Student: The target is a MarR family protein, possibly just one domain: MIQTKSSLKPQDIVILLKIIALGQKSWFHHTIAQELGMSQSEVSQSLNRSKYAGLIDDARKKVNKIAFNEFLIHGVAYAFPQQPGALVRGMLTAHSAEPLNKIIQATDKYVWPYAKGLERGQAIEPLYPTAVEASLKDNDLYELLTLVDAIRVGRVREKEMAKRELEKRILNV

The starting minibinder has 66 residues: QNPYSHMSSSELREQIKEAKIEIALAEAELAAEAGSGDEDKRQALRDLLKDDRAELRDLQQQLAAQ

Structure prediction before any mutation:
Amino acid sequence: MIQTKSSLKPQDIVILLKIIALGQKSWFHHTIAQELGMSQSEVSQSLNRSKYAGLIDDARKKVNKIAFNEFLIHGVAYAFPQQPGALVRGMLTAHSAEPLNKIIQATDKYVWPYAKGLERGQAIEPLYPTAVEASLKDNDLYELLTLVDAIRVGRVREKEMAKRELEKRILNV
Amino acid sequence: QNPYSHMSSSELREQIKEAKIEIALAEAELAAEAGSGDEDKRQALRDLLKDDRAELRDLQQQLAAQ
């Protein structure tokens, strides 16, 4: 018997990071869906994909933090590659945003394209289009997404610092 | 046994309210998907309903014990 399945999608990473950002708070699919600009059926499909991949438990409630950290550290840049683009208006990401901007001094800026943004920088496409608005509502999610972007597009030192900081947050070390 | 044993009655009532909202939304979405070719979506909604109905039962049992 072969069940219908698909490989991980970018929104699956955003949803797992949202669950991490909630910490010990209980959550419901419709609440996550509303906060991430998705349907609750997409959230449930996403959690089934993550369950199949071994990134969340069988009950679809607890992220497998060790497995998820391994994927983010070693896999995300290959699965969801990105190159910095043209200068646009947007919202800071990667090394240009917290937390990395507190420890990295750089003159160049990376941004998610965003018409309401106050910064200019090289365009980085977010993992998922609604992640920009979702980050405005949830700073813990925002910081996790910017760390993942630094792994996706950063220079060697930026990636290295992002991986260490992300590991601390995911694994609570 | 019940993972909600640490919650106050007011916390339990809020969780019960949220579970009921999610169940109602998922039931409506599943009904709207009846006869569609998107079997993964329907199965995901059935999985969501199974989880929420079990959670609702646990929450209601805990509230009744208080």

Where do they meet?

Tutor: Binder helix 1 faces target Ser26, Phe28, His29 and His30. Helix 2 runs past target Gln40, Ser41, Ser44, Gln45 and Asn48, reaching loop residues Arg60 and Lys61. All structures and binding effects here are computed from modelled interfaces, not measured. Each variant is compared with the template, the best design so far.

Student: Is Glu22Ala, in helix 1, good or bad for binding?

Tutor: Bad, by prediction. Glu22 lies against target Phe28 and hydrogen-bonds to His29 and His30, including their backbone. Alanine cannot make those bonds, and no reliable pose emerges.

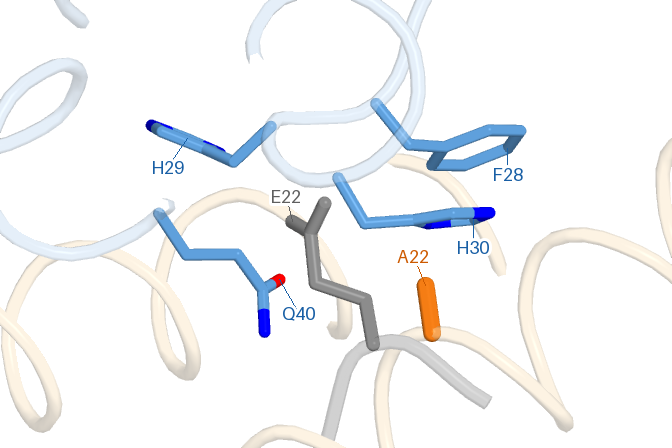
Glu22Ala by target Phe28, His29, His30 and Gln40, with old side chains gray, new ones orange and target residues blue. Throughout, dashed lines are the polar contacts of just the one model drawn; the text follows the consensus of the predictions, so the two can differ.

Student: How does Ala44Gln, in helix 2, change affinity?

Tutor: The prediction lowers it. Ala44 nestles against target Ser44 and Gln45, its backbone hydrogen-bonding to Ser44. The variant's placement is uncertain; glutamine may be too large for so close an approach.

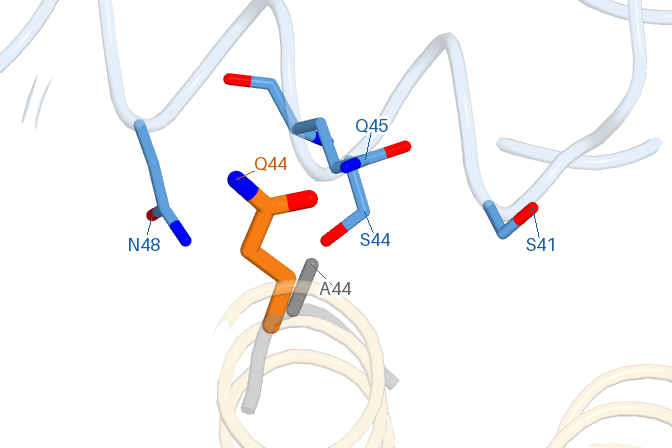
Ala44Gln, overlaid on the template pose, by target Ser44 and Gln45.

Student: Gain, loss or no change from Ile21Gln with Leu48Glu?

Tutor: A predicted loss, without a dependable pose. Ile21 rests on target His30, and Leu48 on His29 and Gln40. Both edits make nonpolar packing residues polar, so either could be responsible.

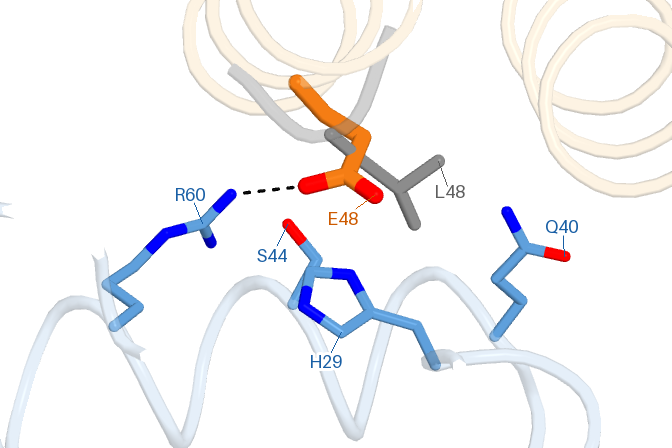
Leu48Glu by target His29, Gln40, Ser44 and Arg60.

Student: Does Asp52Leu, in helix 2, leave affinity intact?

Tutor: No, predicted affinity drops sharply. Asp52 only grazes target Phe28. Leucine might seem a natural partner for that ring, but the pose becomes uncertain, perhaps through crowding.

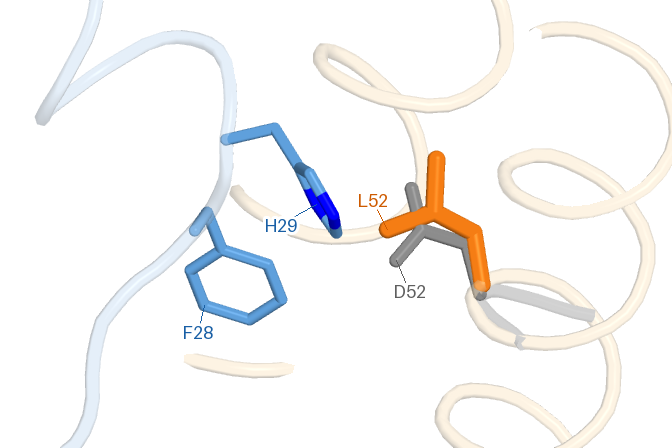
Asp52Leu, overlaid on the template pose, by target Phe28 and His29.

Student: Is Glu22Arg with Asp38Thr good or bad?

Tutor: Very bad in the model, which finds no convincing pose. Loop residue Asp38 hardly reaches target Gln45. I suspect arginine, which cannot accept Glu22's hydrogen bonds, but the edits aren't separated.

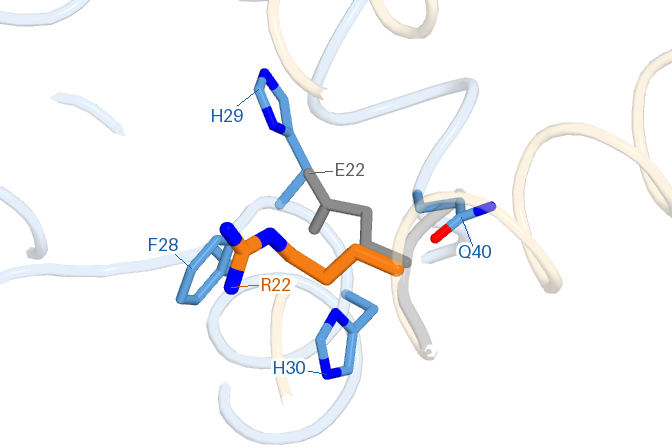
Glu22Arg, overlaid on the template pose, by target Phe28, His29 and His30.

Student: What does Ala44Lys do to affinity?

Tutor: It is expected to lower it greatly, and the binder has no clear placement. Like glutamine, lysine probably overfills the space against target Ser44 and Gln45.

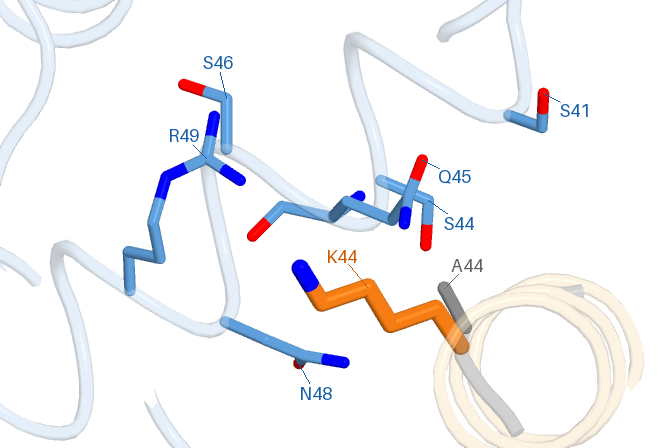
Ala44Lys, overlaid on the template pose, by target Ser44, Gln45 and Asn48.

Student: Gain, loss or no change from Asp38Ser?

Tutor: Essentially no predicted change. Aspartate brushes target Gln45 and serine makes no lasting contact, so little seems at stake. The template keeps Asp38.

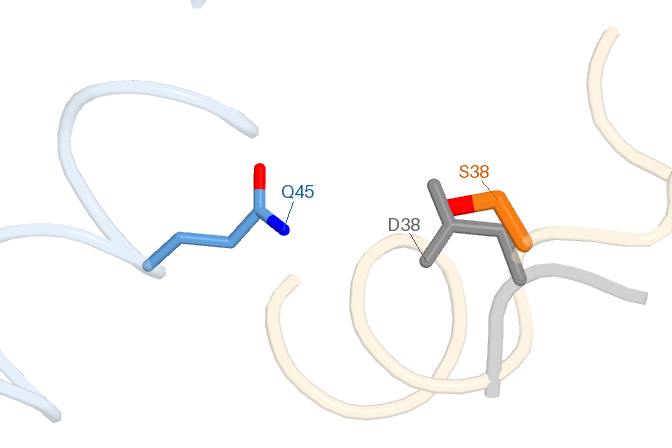
Asp38Ser by target Gln45.

Student: Does affinity survive Ile21His with Glu22Thr?

Tutor: It drops in the prediction. The pair removes both Ile21's packing on target His30 and Glu22's carboxylate. With the pose unresolved, I can't say what replaces them or which matters more.

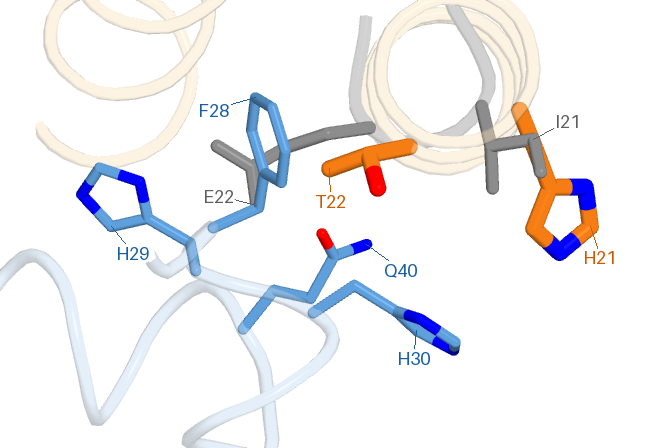
Ile21His and Glu22Thr by target Phe28, His29, His30 and Gln40.

Student: Good or bad: Gln15Met with Glu29Val, both in helix 1?

Tutor: Neither, as modelled. Met15 trades a hydrogen bond to target Ser26 for packing on Ser26 and Phe28, while Val29 loses the bond to target Ser41. The effects may be small or may cancel. Neither edit is kept.

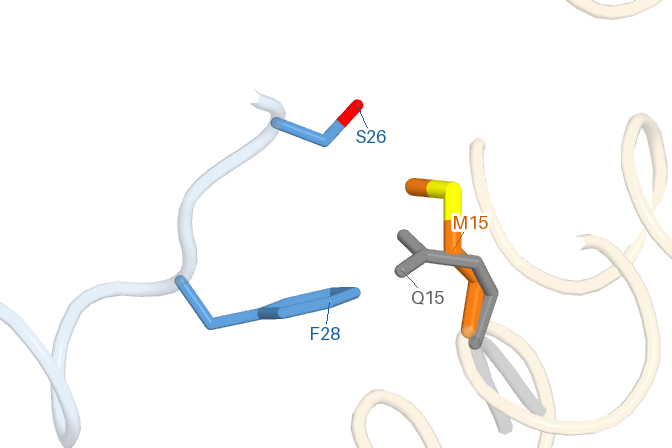
Gln15Met by target Ser26 and Phe28.

Student: How does Ala19Gln with Glu22Lys change affinity?

Tutor: Predicted affinity falls steeply, with no trustworthy pose. Ala19 sits against target Phe28, where glutamine adds polar bulk, and lysine reverses Glu22's charge. The result resembles the Arg22 variant, though both carry a second edit.

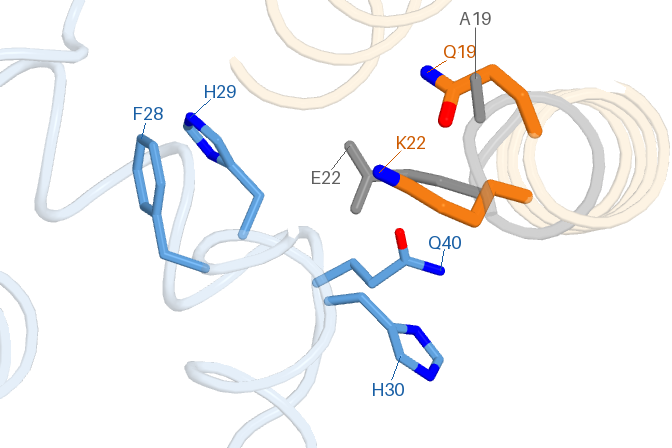
Ala19Gln and Glu22Lys by target Phe28, His29 and His30.

Student: Gain, loss or no change from Ala44Gly with Glu55His?

Tutor: A computed loss. Gly44 keeps the backbone bond to target Ser44 but loses alanine's packing. His55, in helix 2, still touches target Phe28 but lacks the salt bridge to Lys61. Either could contribute, and the starting design remains the template.

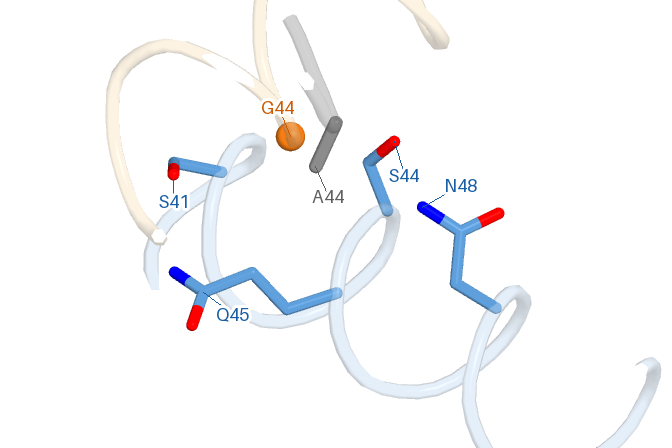
Ala44Gly by target Ser41, Ser44, Gln45 and Asn48.

Student: Does Asp52Ser leave affinity intact?

Tutor: Predicted affinity actually rises greatly, making this the template. Serine has no persistent target contact, but binder Gln15 now packs on target Phe28, and Glu22 gains hydrogen bonds to target Gln40. Binder Asp47 loses its bond to target Asn48. Given the leucine result, a small, neutral side chain may let the helices settle better.

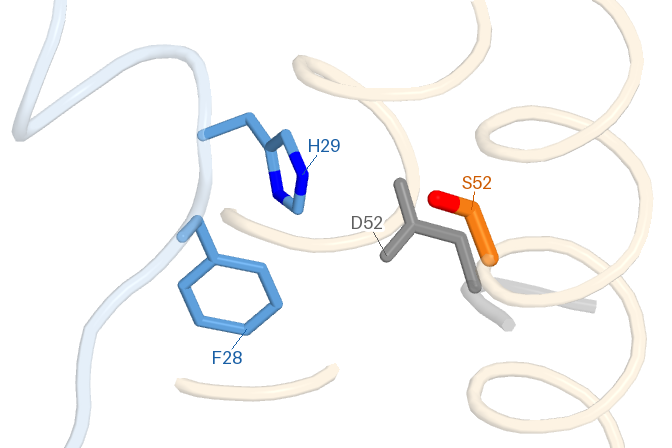
Asp52Ser by target Phe28 and His29.

Student: Is Asp40Asn with Ala44Gln good or bad?

Tutor: Very bad, the prediction says, and the pose is unreliable. Binder Asp40, in helix 2, only skims target Gln45. Gln44 was already unfavorable alone, so crowding is plausible, though Asn40 may contribute.

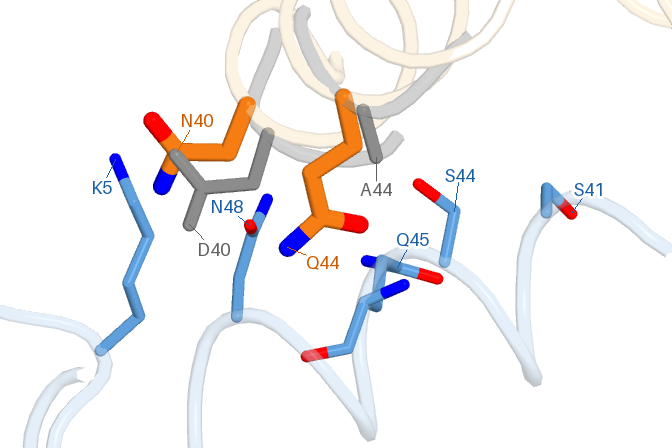
Asp40Asn and Ala44Gln, overlaid on the template pose, by target Lys5, Ser44 and Gln45.

Student: How does Glu18Thr, in helix 1, affect affinity?

Tutor: It lowers predicted affinity substantially. Glu18 packs on target Phe28 and His30 and hydrogen-bonds to His30. Threonine retains only Phe28, probably being too short to reach the histidine. Binder Glu22 also loses its bonds to target Gln40.

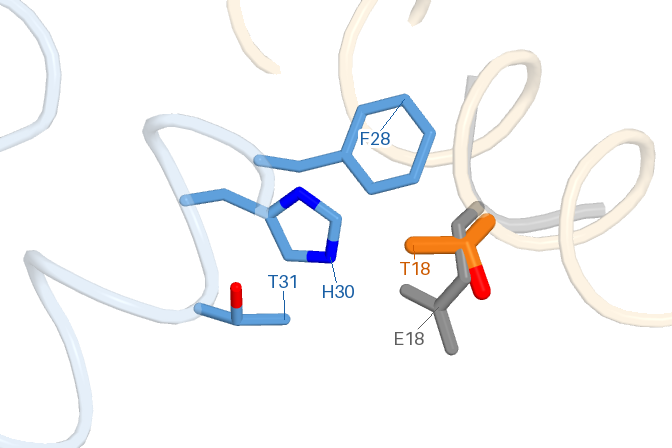
Glu18Thr by target Phe28, His30 and Thr31.

Student: Gain, loss or no change from Glu18Asp with Leu25Ala?

Tutor: A large predicted loss. Asp18 touches target His30 but loses the hydrogen bond and Phe28, so charge alone seems insufficient. Ala25 gives up leucine's packing on His30, and binder Ile21 loses that contact too. Both shortenings could matter.

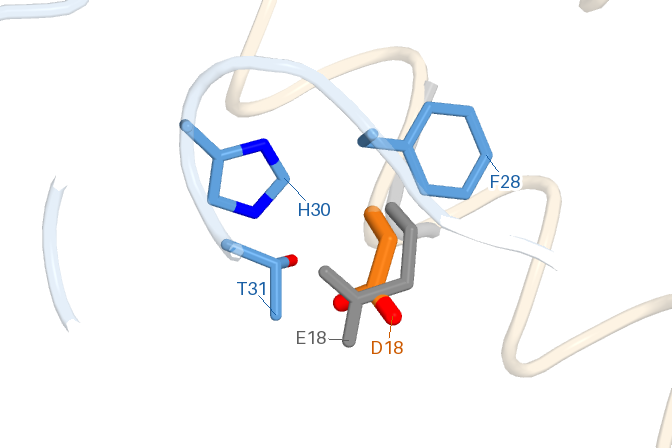
Glu18Asp by target Phe28, His30 and Thr31.

Student: Does Glu18Met with Glu22Thr leave affinity intact?

Tutor: Affinity is predicted to increase, and this becomes the template. The pose shifts: Met18 packs on target His30, while Thr22 leaves His29 and His30 but packs against and hydrogen-bonds to Gln40. Binder Tyr4 reaches target Phe28, and binder Gln15 bonds to His30. Methionine's length may suit position 18, but neither edit earns the credit alone. Thr22 fared differently with His21 on the earlier template, so context seems important.

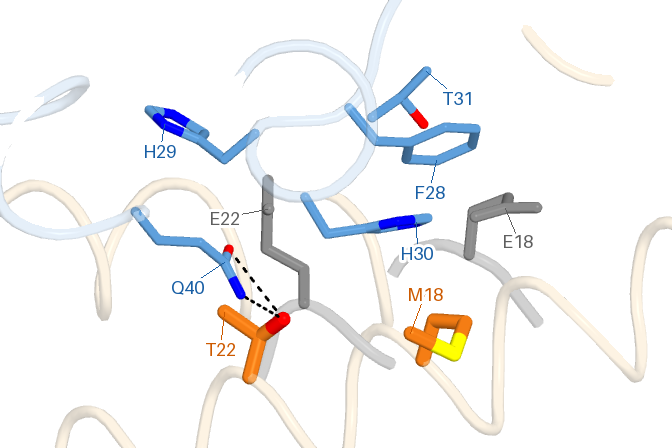
Glu18Met and Glu22Thr by target Phe28, His29, His30 and Gln40.

Student: Good or bad for binding: Gln15Asn with Ala19Ile?

Tutor: Good, by prediction, and both are kept. Asn15 stays on target Phe28 but loses the His30 bond. Ala19 had lost contact in the shifted pose; Ile19 packs on both rings, and binder Met7 joins in at Phe28. Added nonpolar packing is a plausible reason, though the edits come together.

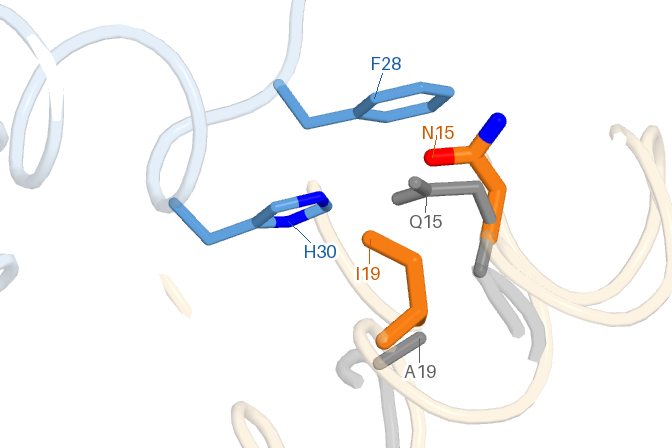
Gln15Asn and Ala19Ile by target Phe28 and His30.

Student: Which design is best overall?

Tutor: That one, carrying Gln15Asn, Glu18Met, Ala19Ile, Glu22Thr and Asp52Ser. Its modelled interface is confident, and it is predicted to bind far better than the start: QNPYSHMSSSELRENIKMIKITIALAEAELAAEAGSGDEDKRQALRDLLKDSRAELRDLQQQLAAQ

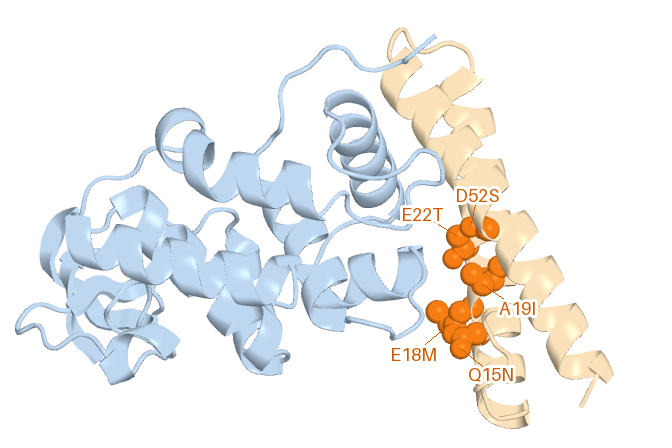
The final complex, with target pale blue, binder pale orange and changed side chains as orange spheres.

Student: So what does this target want from a binder?

Tutor: The predictions favor covering target Phe28 and His30 with largely nonpolar side chains: binder Met18 and Ile19, supported by Tyr4, Met7 and Leu59. Position 22 suits a hydrogen-bonding residue, glutamate in the original pose or threonine at target Gln40 in the shifted one.

On helix 2, they favor small Ala44 against target Ser44 and Gln45, and small, neutral Ser52. The best design also retains Leu48 against target His29 and Gln40, with acidic Asp51 and Glu55 pairing with target Arg60 and Lys61.

They disfavor long side chains at binder position 44, leucine at 52 and threonine at 18. Aspartate at 18 and positive charge at 22 also look worth avoiding, although that evidence comes only from paired edits.